# Designing a nanobody against a DUF4878 domain-containing protein

The surface this nanobody covers is a stretch of helices and their connecting loops, together with the C-terminal tail of the target, a DUF4878 domain-containing protein from a Thermoleophilaceae bacterium. All structures here are computer models of the two proteins together, and all binding outcomes are predictions drawn from them, not measurements.

Target sequence: MEGAREAAEGYVQALKDGDGETACELLTRGAVDELEDRTRTDCADSLGALFGAVEGASEDLERLEVTDVNVAGRVATATISGGPGGRVTKELAKEGEEWRLTSPIGG

Starting nanobody: EVQLVESGGGLVQAGESLRLSCAASGSSLEDAVAGWYRQPPGKQREGVAAIDYRDYTIYAESVKGRFAISKANAKNTVYLQMNSLRPEDTAVYYCKVFLRGREYWGQGTQVTVSS

Co-folded model of the target and the binder:
């Protein structure tokens, strides 16, 4: 539970910071591969281009928070609220000993 | 080479609306991150809105609820709908596209809002 929550919270904080590199480190390999295949662009650059596009605009992003995390074995869900898209639920999976999101918010 | 052509700028009175268009050629915008930026007189250029290939949008707080970014992939065009315009929205508006690791910019279109 703590590991999955920390990963979801770290991802949200990376988005708030416009830090595409840190955000991509918190995605599963499959999520990174899919994003890079679609955009034909490095994962960090793609996420950075969106979340870094609007300087000082991040009051919507500042409201993002992880409100609920449920763990079942090597998978988890995290509910993220407060953002431009409203409430969303993201899936996480354990890769080795690290929890990572199986799909990005945006990008 | 990707080329971007903005249109739709002009002079309007406060409270009115404008719709800016950014038509792209040379490549599809389907997989791009697209955005609108503006440079007010005497100020630095600032981001206004952005949209990605999954249609996730972000907005500057000053325009949230008044402006809407959208993308029409069939027309290879990005739009900015600007409602309830205010004098402080006066600026040159630029379209930017990030595609395949590169940034592309339009030439800008002037929007002037009089009281």
């Amino acid at each position: 539970m703590e590991g999955a929550r920390e990963a979801a919270e770290g991802y949200v904080q990376a988005l708030k910071d416009g830090d595409g590199e840190t955000a991509c480190e918190l995605l599963t390999r499959g999520a990174v591969d899919e994003l890079e295949d679609r955009t034909r662009t490095d994962c960090a650059d793609s996420l950075g281009a969106l979340f870094g596009a609007v300087e000082g605009a991040s009051e919507d992003l500042e409201r993002l928070e992880v409100t609920d995390v449920n763990v079942a074995g090597r998978v988890a869900t995290a509910t993220i609220s407060g953002g431009p898209g409203g409430r969303v639920t993201k899936e996480l999976a354990k890769e080795g000993e690290e929890w990572r999101l199986t799909s990005p918010i945006g990008g | 080479e990707v080329q971007l052509v903005e249109s739709g700028g002009g002079l309007v009175q406060a409270g009115e609306s404008l719709r800016l268009s950014c038509a792209a050629s040379g490549s599809s915008l389907e997989d791009a991150v697209a955005g609108w930026y503006r440079q007010p007189p005497g100020k630095q250029r600032e981001g206004v809105a952005a949209i990605d290939y999954r249609d996730y949008t972000i907005y500057a707080e000053s325009v949230k609820g008044r402006f809407a970014i959208s993308k029409a992939n069939a027309k290879n065009t990005v739009y900015l709908q600007m409602n309830s315009l205010r004098p402080e929205d006066t600026a040159v508006y630029y379209c930017k596209v990030f595609l395949r690791g590169r940034e592309y910019w339009g030439q800008g279109t002037q929007v002037t809002v009089s009281s």

Residues are numbered sequentially along each chain, without an antibody numbering scheme. Each candidate is built by swapping binder residues in the current lead, the best design so far.

## 1. Candidate R100N

The bottom line on R100N is that predicted binding is essentially unaffected. In CDR3, Arg100 rests against target Arg40 and makes a backbone hydrogen bond to target Thr41, whereas asparagine only grazes this loop. Binder Arg54 meanwhile gains a hydrogen bond to the target's Pro104 backbone, which may compensate. The starting design remains the lead.

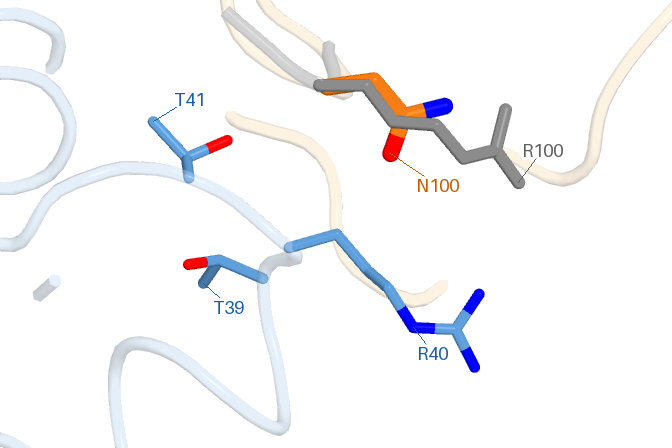
R100N beside target Thr39, Arg40 and Thr41, with the old side chain gray, the new one orange and target residues blue. Throughout, dashed lines are the polar contacts of just the one model drawn; only those that persist from model to model count as bonds in the text.

## 2. Candidate V33D

The V33D variant's predicted binding falls far short of the current lead's. Val33, in CDR1, sits against target Ala49 and Leu50. The variant cannot be placed reliably, so its contacts are unknown, but these nonpolar side chains would offer a carboxylate nothing in return for the water it sheds. Valine stays.

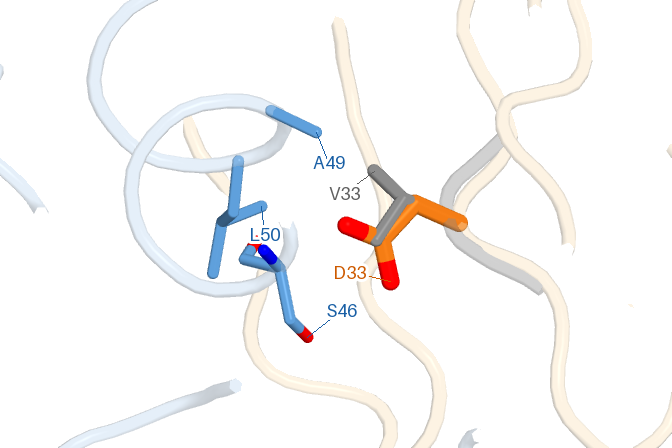
V33D laid onto the earlier design's pose, near target Ser46, Ala49 and Leu50.

## 3. Candidate T57W with I58V

With T57W and I58V, predicted affinity decreases. In the lead's CDR2, Thr57 only brushes target Pro84, while Ile58 lies against target Leu50 and Val54. Tryptophan adds considerable bulk and valine removes a methyl group from a hydrophobic contact. Either could be responsible, and the variant's pose is too uncertain to tell. Neither is kept.

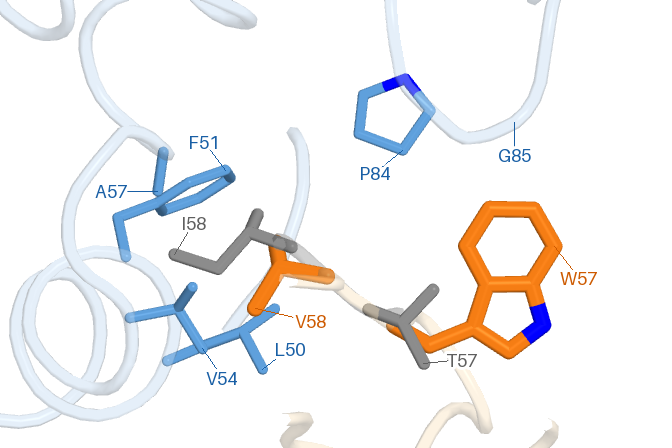
T57W and I58V near target Leu50, Phe51, Val54 and Pro84.

## 4. Candidate Y53F

For Y53F, we would expect binding on par with the current lead's. Tyr53, in CDR2, contacts target Leu35, Arg38 and Thr39 and hydrogen-bonds to the target's Gly107 backbone. Phenylalanine keeps the first three contacts but loses Gly107, suggesting that the hydroxyl contributes little. The lead keeps its tyrosine.

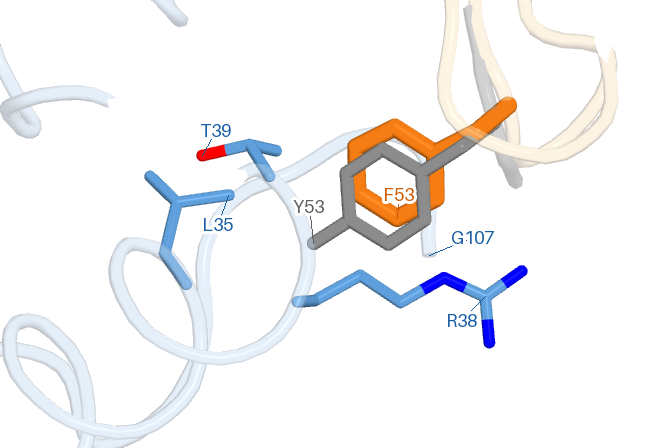
Y53F among target Leu35, Arg38, Thr39 and Gly107.

## 5. Candidate D31Y

Against the target, D31Y makes for a better predicted binder. Asp31, in CDR1, forms a salt bridge with target Arg38; tyrosine gives this up but still lies against the arginine. Binder Glu30 also loses its salt bridge to Arg38, and binder Tyr53 its hydrogen bond to target Gly107, while binder Arg54 gains one to target Pro104.

An aromatic ring can pair well with arginine's flat, charged end, and exposed salt bridges are often worth little, which may explain the gain. This candidate becomes the lead.

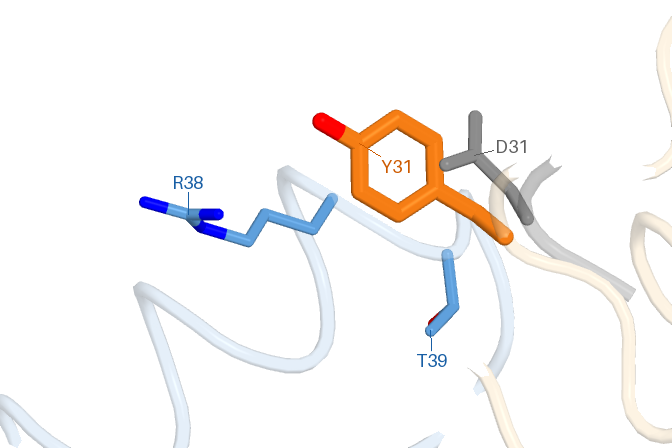
D31Y beside target Arg38 and Thr39.

## 6. Candidate R54Q

R54Q is predicted to be about equivalent to the current lead. Arg54, in CDR2, touches target Pro104 and hydrogen-bonds to its backbone, but lies near the like charge of target Lys90. Glutamine removes that charge and bonds to the target's Gly106 backbone instead, apparently an even trade. Arginine stays.

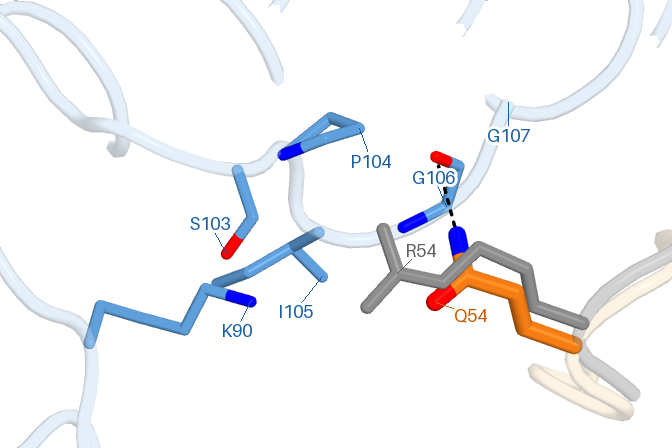
R54Q near target Lys90, Pro104 and Gly106.

## 7. Candidate Y53I

For Y53I, the bottom line is poorer predicted binding. Isoleucine retains tyrosine's contacts with target Arg38, Thr39 and Gly107 but no longer reaches target Leu35. Neighboring binder Arg54 also loses its hold on target Pro104 and now sits near the positive charge of target Arg38. The cost may come from this combination of changes, and the swap is dropped.

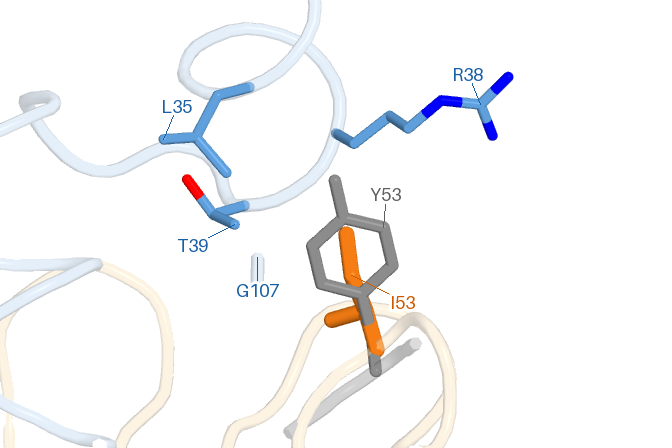
Y53I among target Leu35, Arg38, Thr39 and Gly107.

## 8. Candidate Y53P

The Y53P variant's modeled binding parallels the current lead's. Of tyrosine's target partners, proline keeps only Thr39. Binder Tyr31, however, gains contacts with target Thr39 and Arg40, including a hydrogen bond to the latter. Elsewhere, binder Tyr37 and Gly101 lose hydrogen bonds, and binder Arg54 no longer packs against target Pro104.

Tyr31 may be making up these losses, so a ring that reaches target Leu35 is evidently not the only workable arrangement. The lead is unchanged.

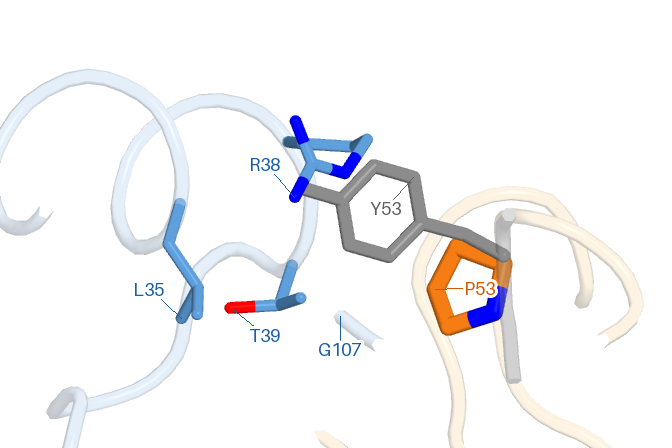
Y53P with target Leu35, Arg38, Thr39 and Gly107.

## 9. Candidate V33Y

The V33Y variant's computed affinity decreases. Tyrosine keeps valine's contacts with target Ala49 and Leu50 and extends to target Thr39, Ser46 and Gly107, but binder Arg54 loses target Pro104. Touching more residues need not mean fitting better, and the ring may crowd the interface. Taken with V33D, this suggests a site suited to a small, nonpolar side chain. Valine stays.

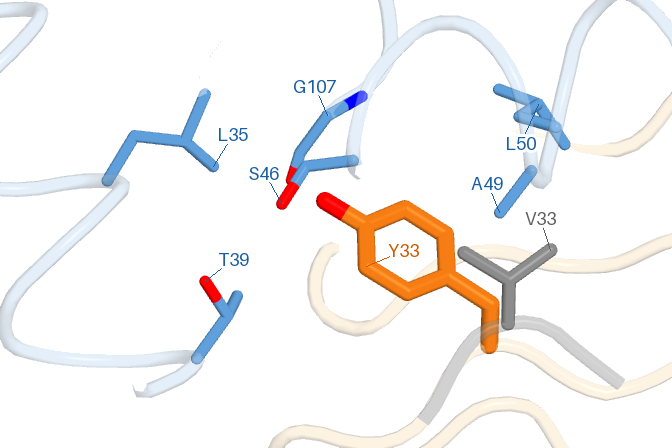
V33Y among target Thr39, Ser46, Ala49, Leu50 and Gly107.

## 10. Candidate I51V with Y56S

For I51V with Y56S, we would expect binding much weaker than the current lead's. In CDR2, Ile51 scarcely reaches target Leu50, whereas Tyr56 covers target Leu50, Phe51, Pro84 and Ile105. Serine is too small and polar to cover that hydrophobic patch, making it the likelier cause. However, the swaps are not tested separately and the variant has no dependable pose. Both are dropped.

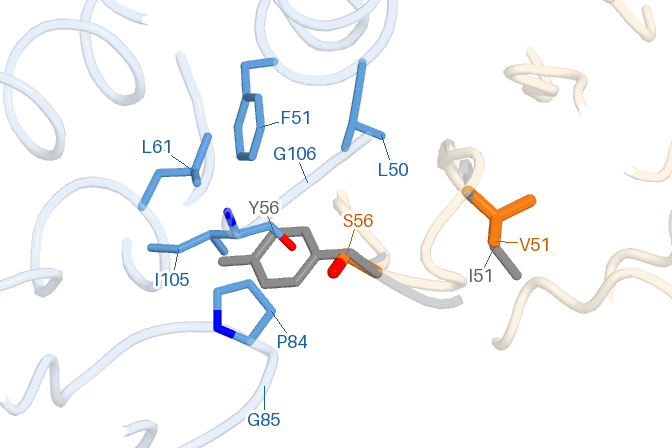
I51V and Y56S laid onto the earlier design's pose, near target Leu50, Phe51, Pro84 and Ile105.

## 11. Candidate L29I

L29I makes for a better binder in the prediction. Neither leucine nor isoleucine at this CDR1 position touches the target consistently, and binder Tyr37, in the framework, loses its hydrogen bond to the target's Ala53 backbone. The contacts do not explain the gain, though an effect on loop shape is possible. Ile29 joins Tyr31 in the new lead.

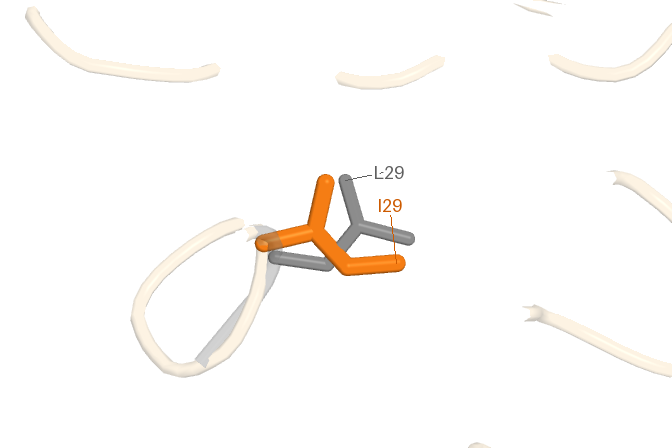
L29I, with no target residue close enough to be drawn.

## 12. Candidate D52N with F98L

Set against the current lead, D52N with F98L is predicted to bind more strongly. In CDR2, Asn52 keeps aspartate's contact with target Leu50 and shifts its hydrogen bond from the target's Gly107 backbone to Gly106. In CDR3, Leu98 meets the same target residues as phenylalanine: Thr41, Asp45 and Ala49. Binder Ala60 gains contact with target Val54, while binder Tyr53 and Arg54 lose target Gly107 and Pro104, respectively.

A neutral amide may be easier to bury beside Leu50, or leucine may fit more snugly; the credit cannot be divided. Both swaps are carried forward.

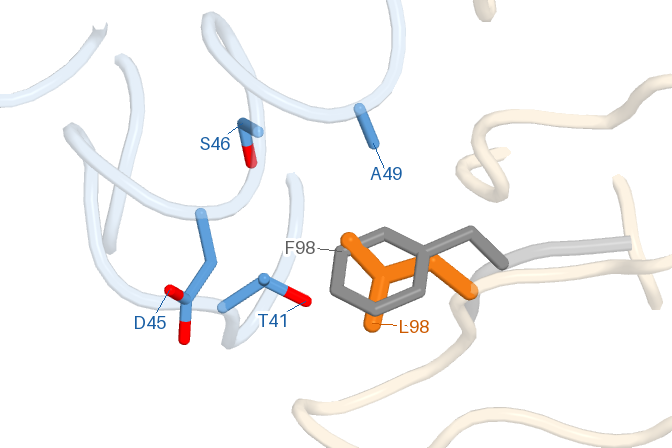
F98L beside target Thr41, Asp45, Ser46 and Ala49.

## 13. Candidate R102V

The bottom line on R102V is no appreciable change in predicted binding. Neither residue at this CDR3 position makes lasting contact with the target, which probably explains why charge and size matter so little here. Arginine stays.

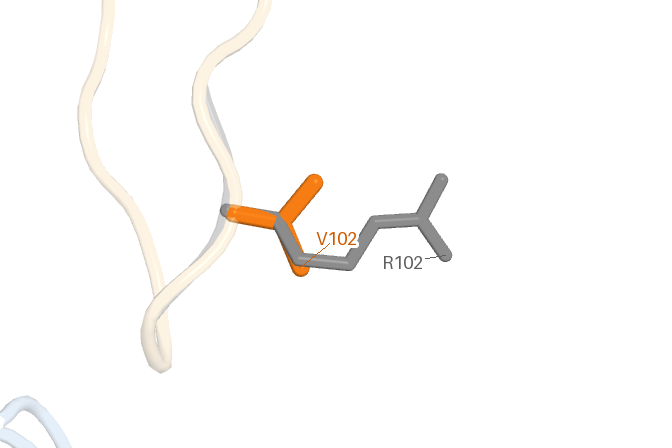
R102V, with no target residue near enough to show.

## 14. Candidate I58E with G101Y

With I58E and G101Y, modeled binding greatly underperforms the current lead's. Ile58 now rests against target Leu50, Phe51 and Leu61, and Gly101, in CDR3, makes a backbone hydrogen bond to target Thr41. Glutamate would bring charge into a hydrophobic patch, while tyrosine could distort a turn that relies on glycine's flexibility. No trustworthy pose emerges, and either swap or both could be responsible. Neither is kept.

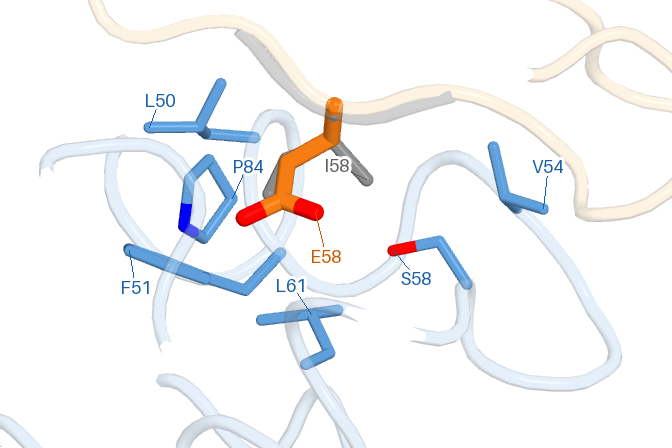
I58E laid onto the earlier design's pose, near target Leu50, Phe51 and Leu61.

## 15. Candidate Y56L

The Y56L variant's predicted affinity is maintained. Leucine preserves tyrosine's contacts with target Leu50, Phe51, Pro84, Ile105 and Gly106, and binder Ile58 now reaches Pro84 too. Position 56 therefore seems to need hydrophobic bulk, without requiring a ring or hydroxyl. The lead retains tyrosine.

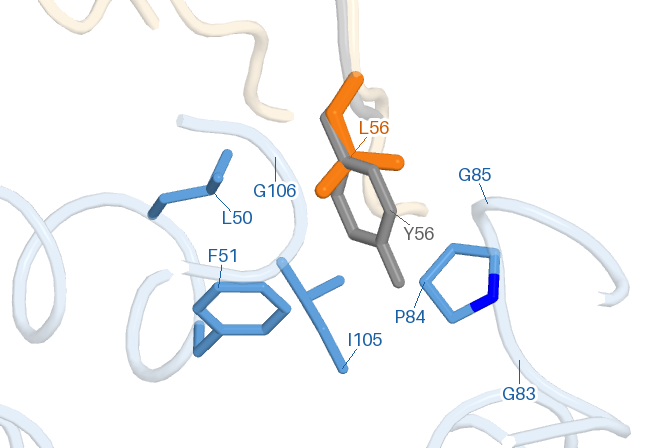
Y56L among target Leu50, Phe51, Pro84, Ile105 and Gly106.

## 16. Candidate A50L

For A50L, we would expect far weaker binding than the current lead's. Binder Ala50, in CDR2, lightly touches target Ala49, Leu50 and Ala53. Leucine presses against Ala53, while binder Tyr56 loses target Leu50 and binder Ala60 loses target Val54. The larger side chain probably acts as a wedge, holding the surfaces apart. Alanine stays.

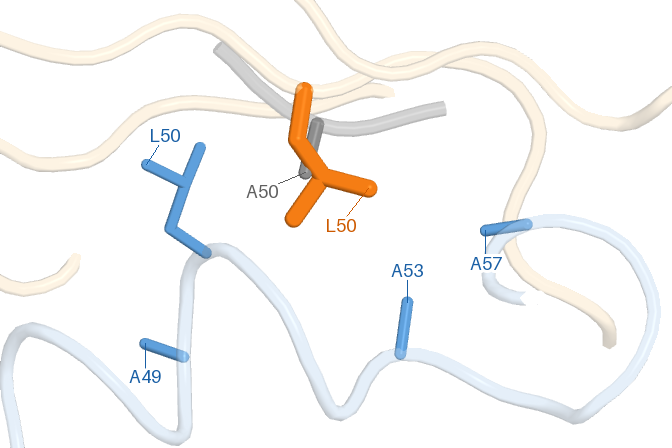
A50L facing target Ala49, Leu50, Ala53 and Ala57.

## 17. Candidate L98N

Against the target, L98N makes for a worse predicted binder. Asparagine keeps leucine's contact with target Ala49 but loses Thr41 and Asp45. Binder Gly101 also loses its hydrogen bond to Thr41, and binder Ala60 its contact with target Val54. A polar amide seems a poor substitute for nonpolar packing here, so leucine stays.

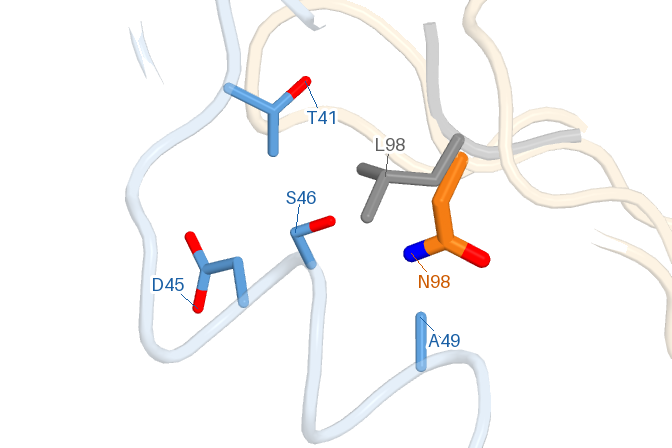
L98N beside target Thr41, Asp45, Ser46 and Ala49.

## 18. Candidate L98R

L98R is predicted to be much weaker than the current lead. Arginine forms a salt bridge with target Asp45 and still touches Ala49, but leucine's packing against Thr41 and Asp45 disappears, as does binder Ala60's contact with target Val54. As with asparagine, the site appears to prefer a nonpolar group, even when a charge finds a partner. The swap is dropped.

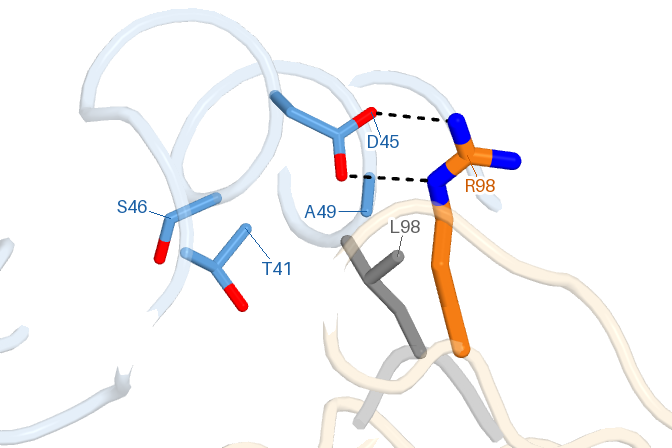
L98R beside target Thr41, Asp45, Ser46 and Ala49.

## The final design and what the target favors

The best design is candidate 12, which carries L29I, D31Y, D52N and F98L. It is predicted to bind far better than the starting nanobody, and its interface is modeled with confidence.

Final nanobody: EVQLVESGGGLVQAGESLRLSCAASGSSIEYAVAGWYRQPPGKQREGVAAINYRDYTIYAESVKGRFAISKANAKNTVYLQMNSLRPEDTAVYYCKVLLRGREYWGQGTQVTVSS

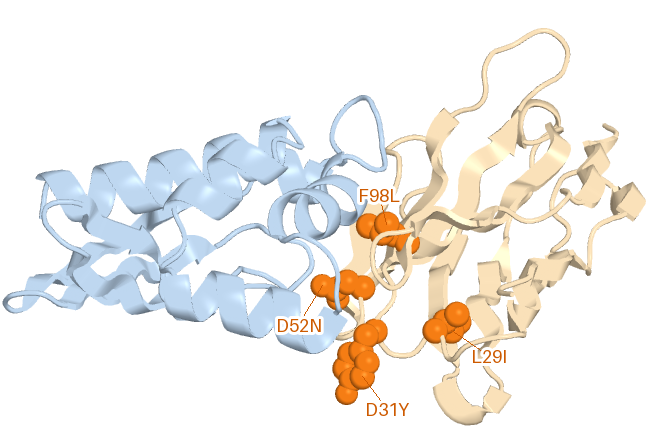
The final complex, with the target pale blue, the binder pale orange and side chains that differ from the start as orange spheres.

The predictions favor close nonpolar packing around target Ala49, Leu50 and Phe51. On the binder, this means compact valine at 33, small alanine at 50, tyrosine or leucine at 56, and probably isoleucine at 58. Leucine at 98 and neutral asparagine at 52 are favored as a pair. Toward target Arg38, tyrosine is preferred to aspartate at 31, while 53 accepts tyrosine, phenylalanine or proline better than isoleucine. Isoleucine at 29 helps without direct contact, and positions 54, 100 and 102 tolerate the swaps tried.

The models argue against charge at 33, extra bulk at 33 or 50, and polar side chains at 98. Less certainly, since the evidence comes from paired swaps, they discourage shrinking 56 or 58, placing a charge at 58, and adding bulk at 57 or 101.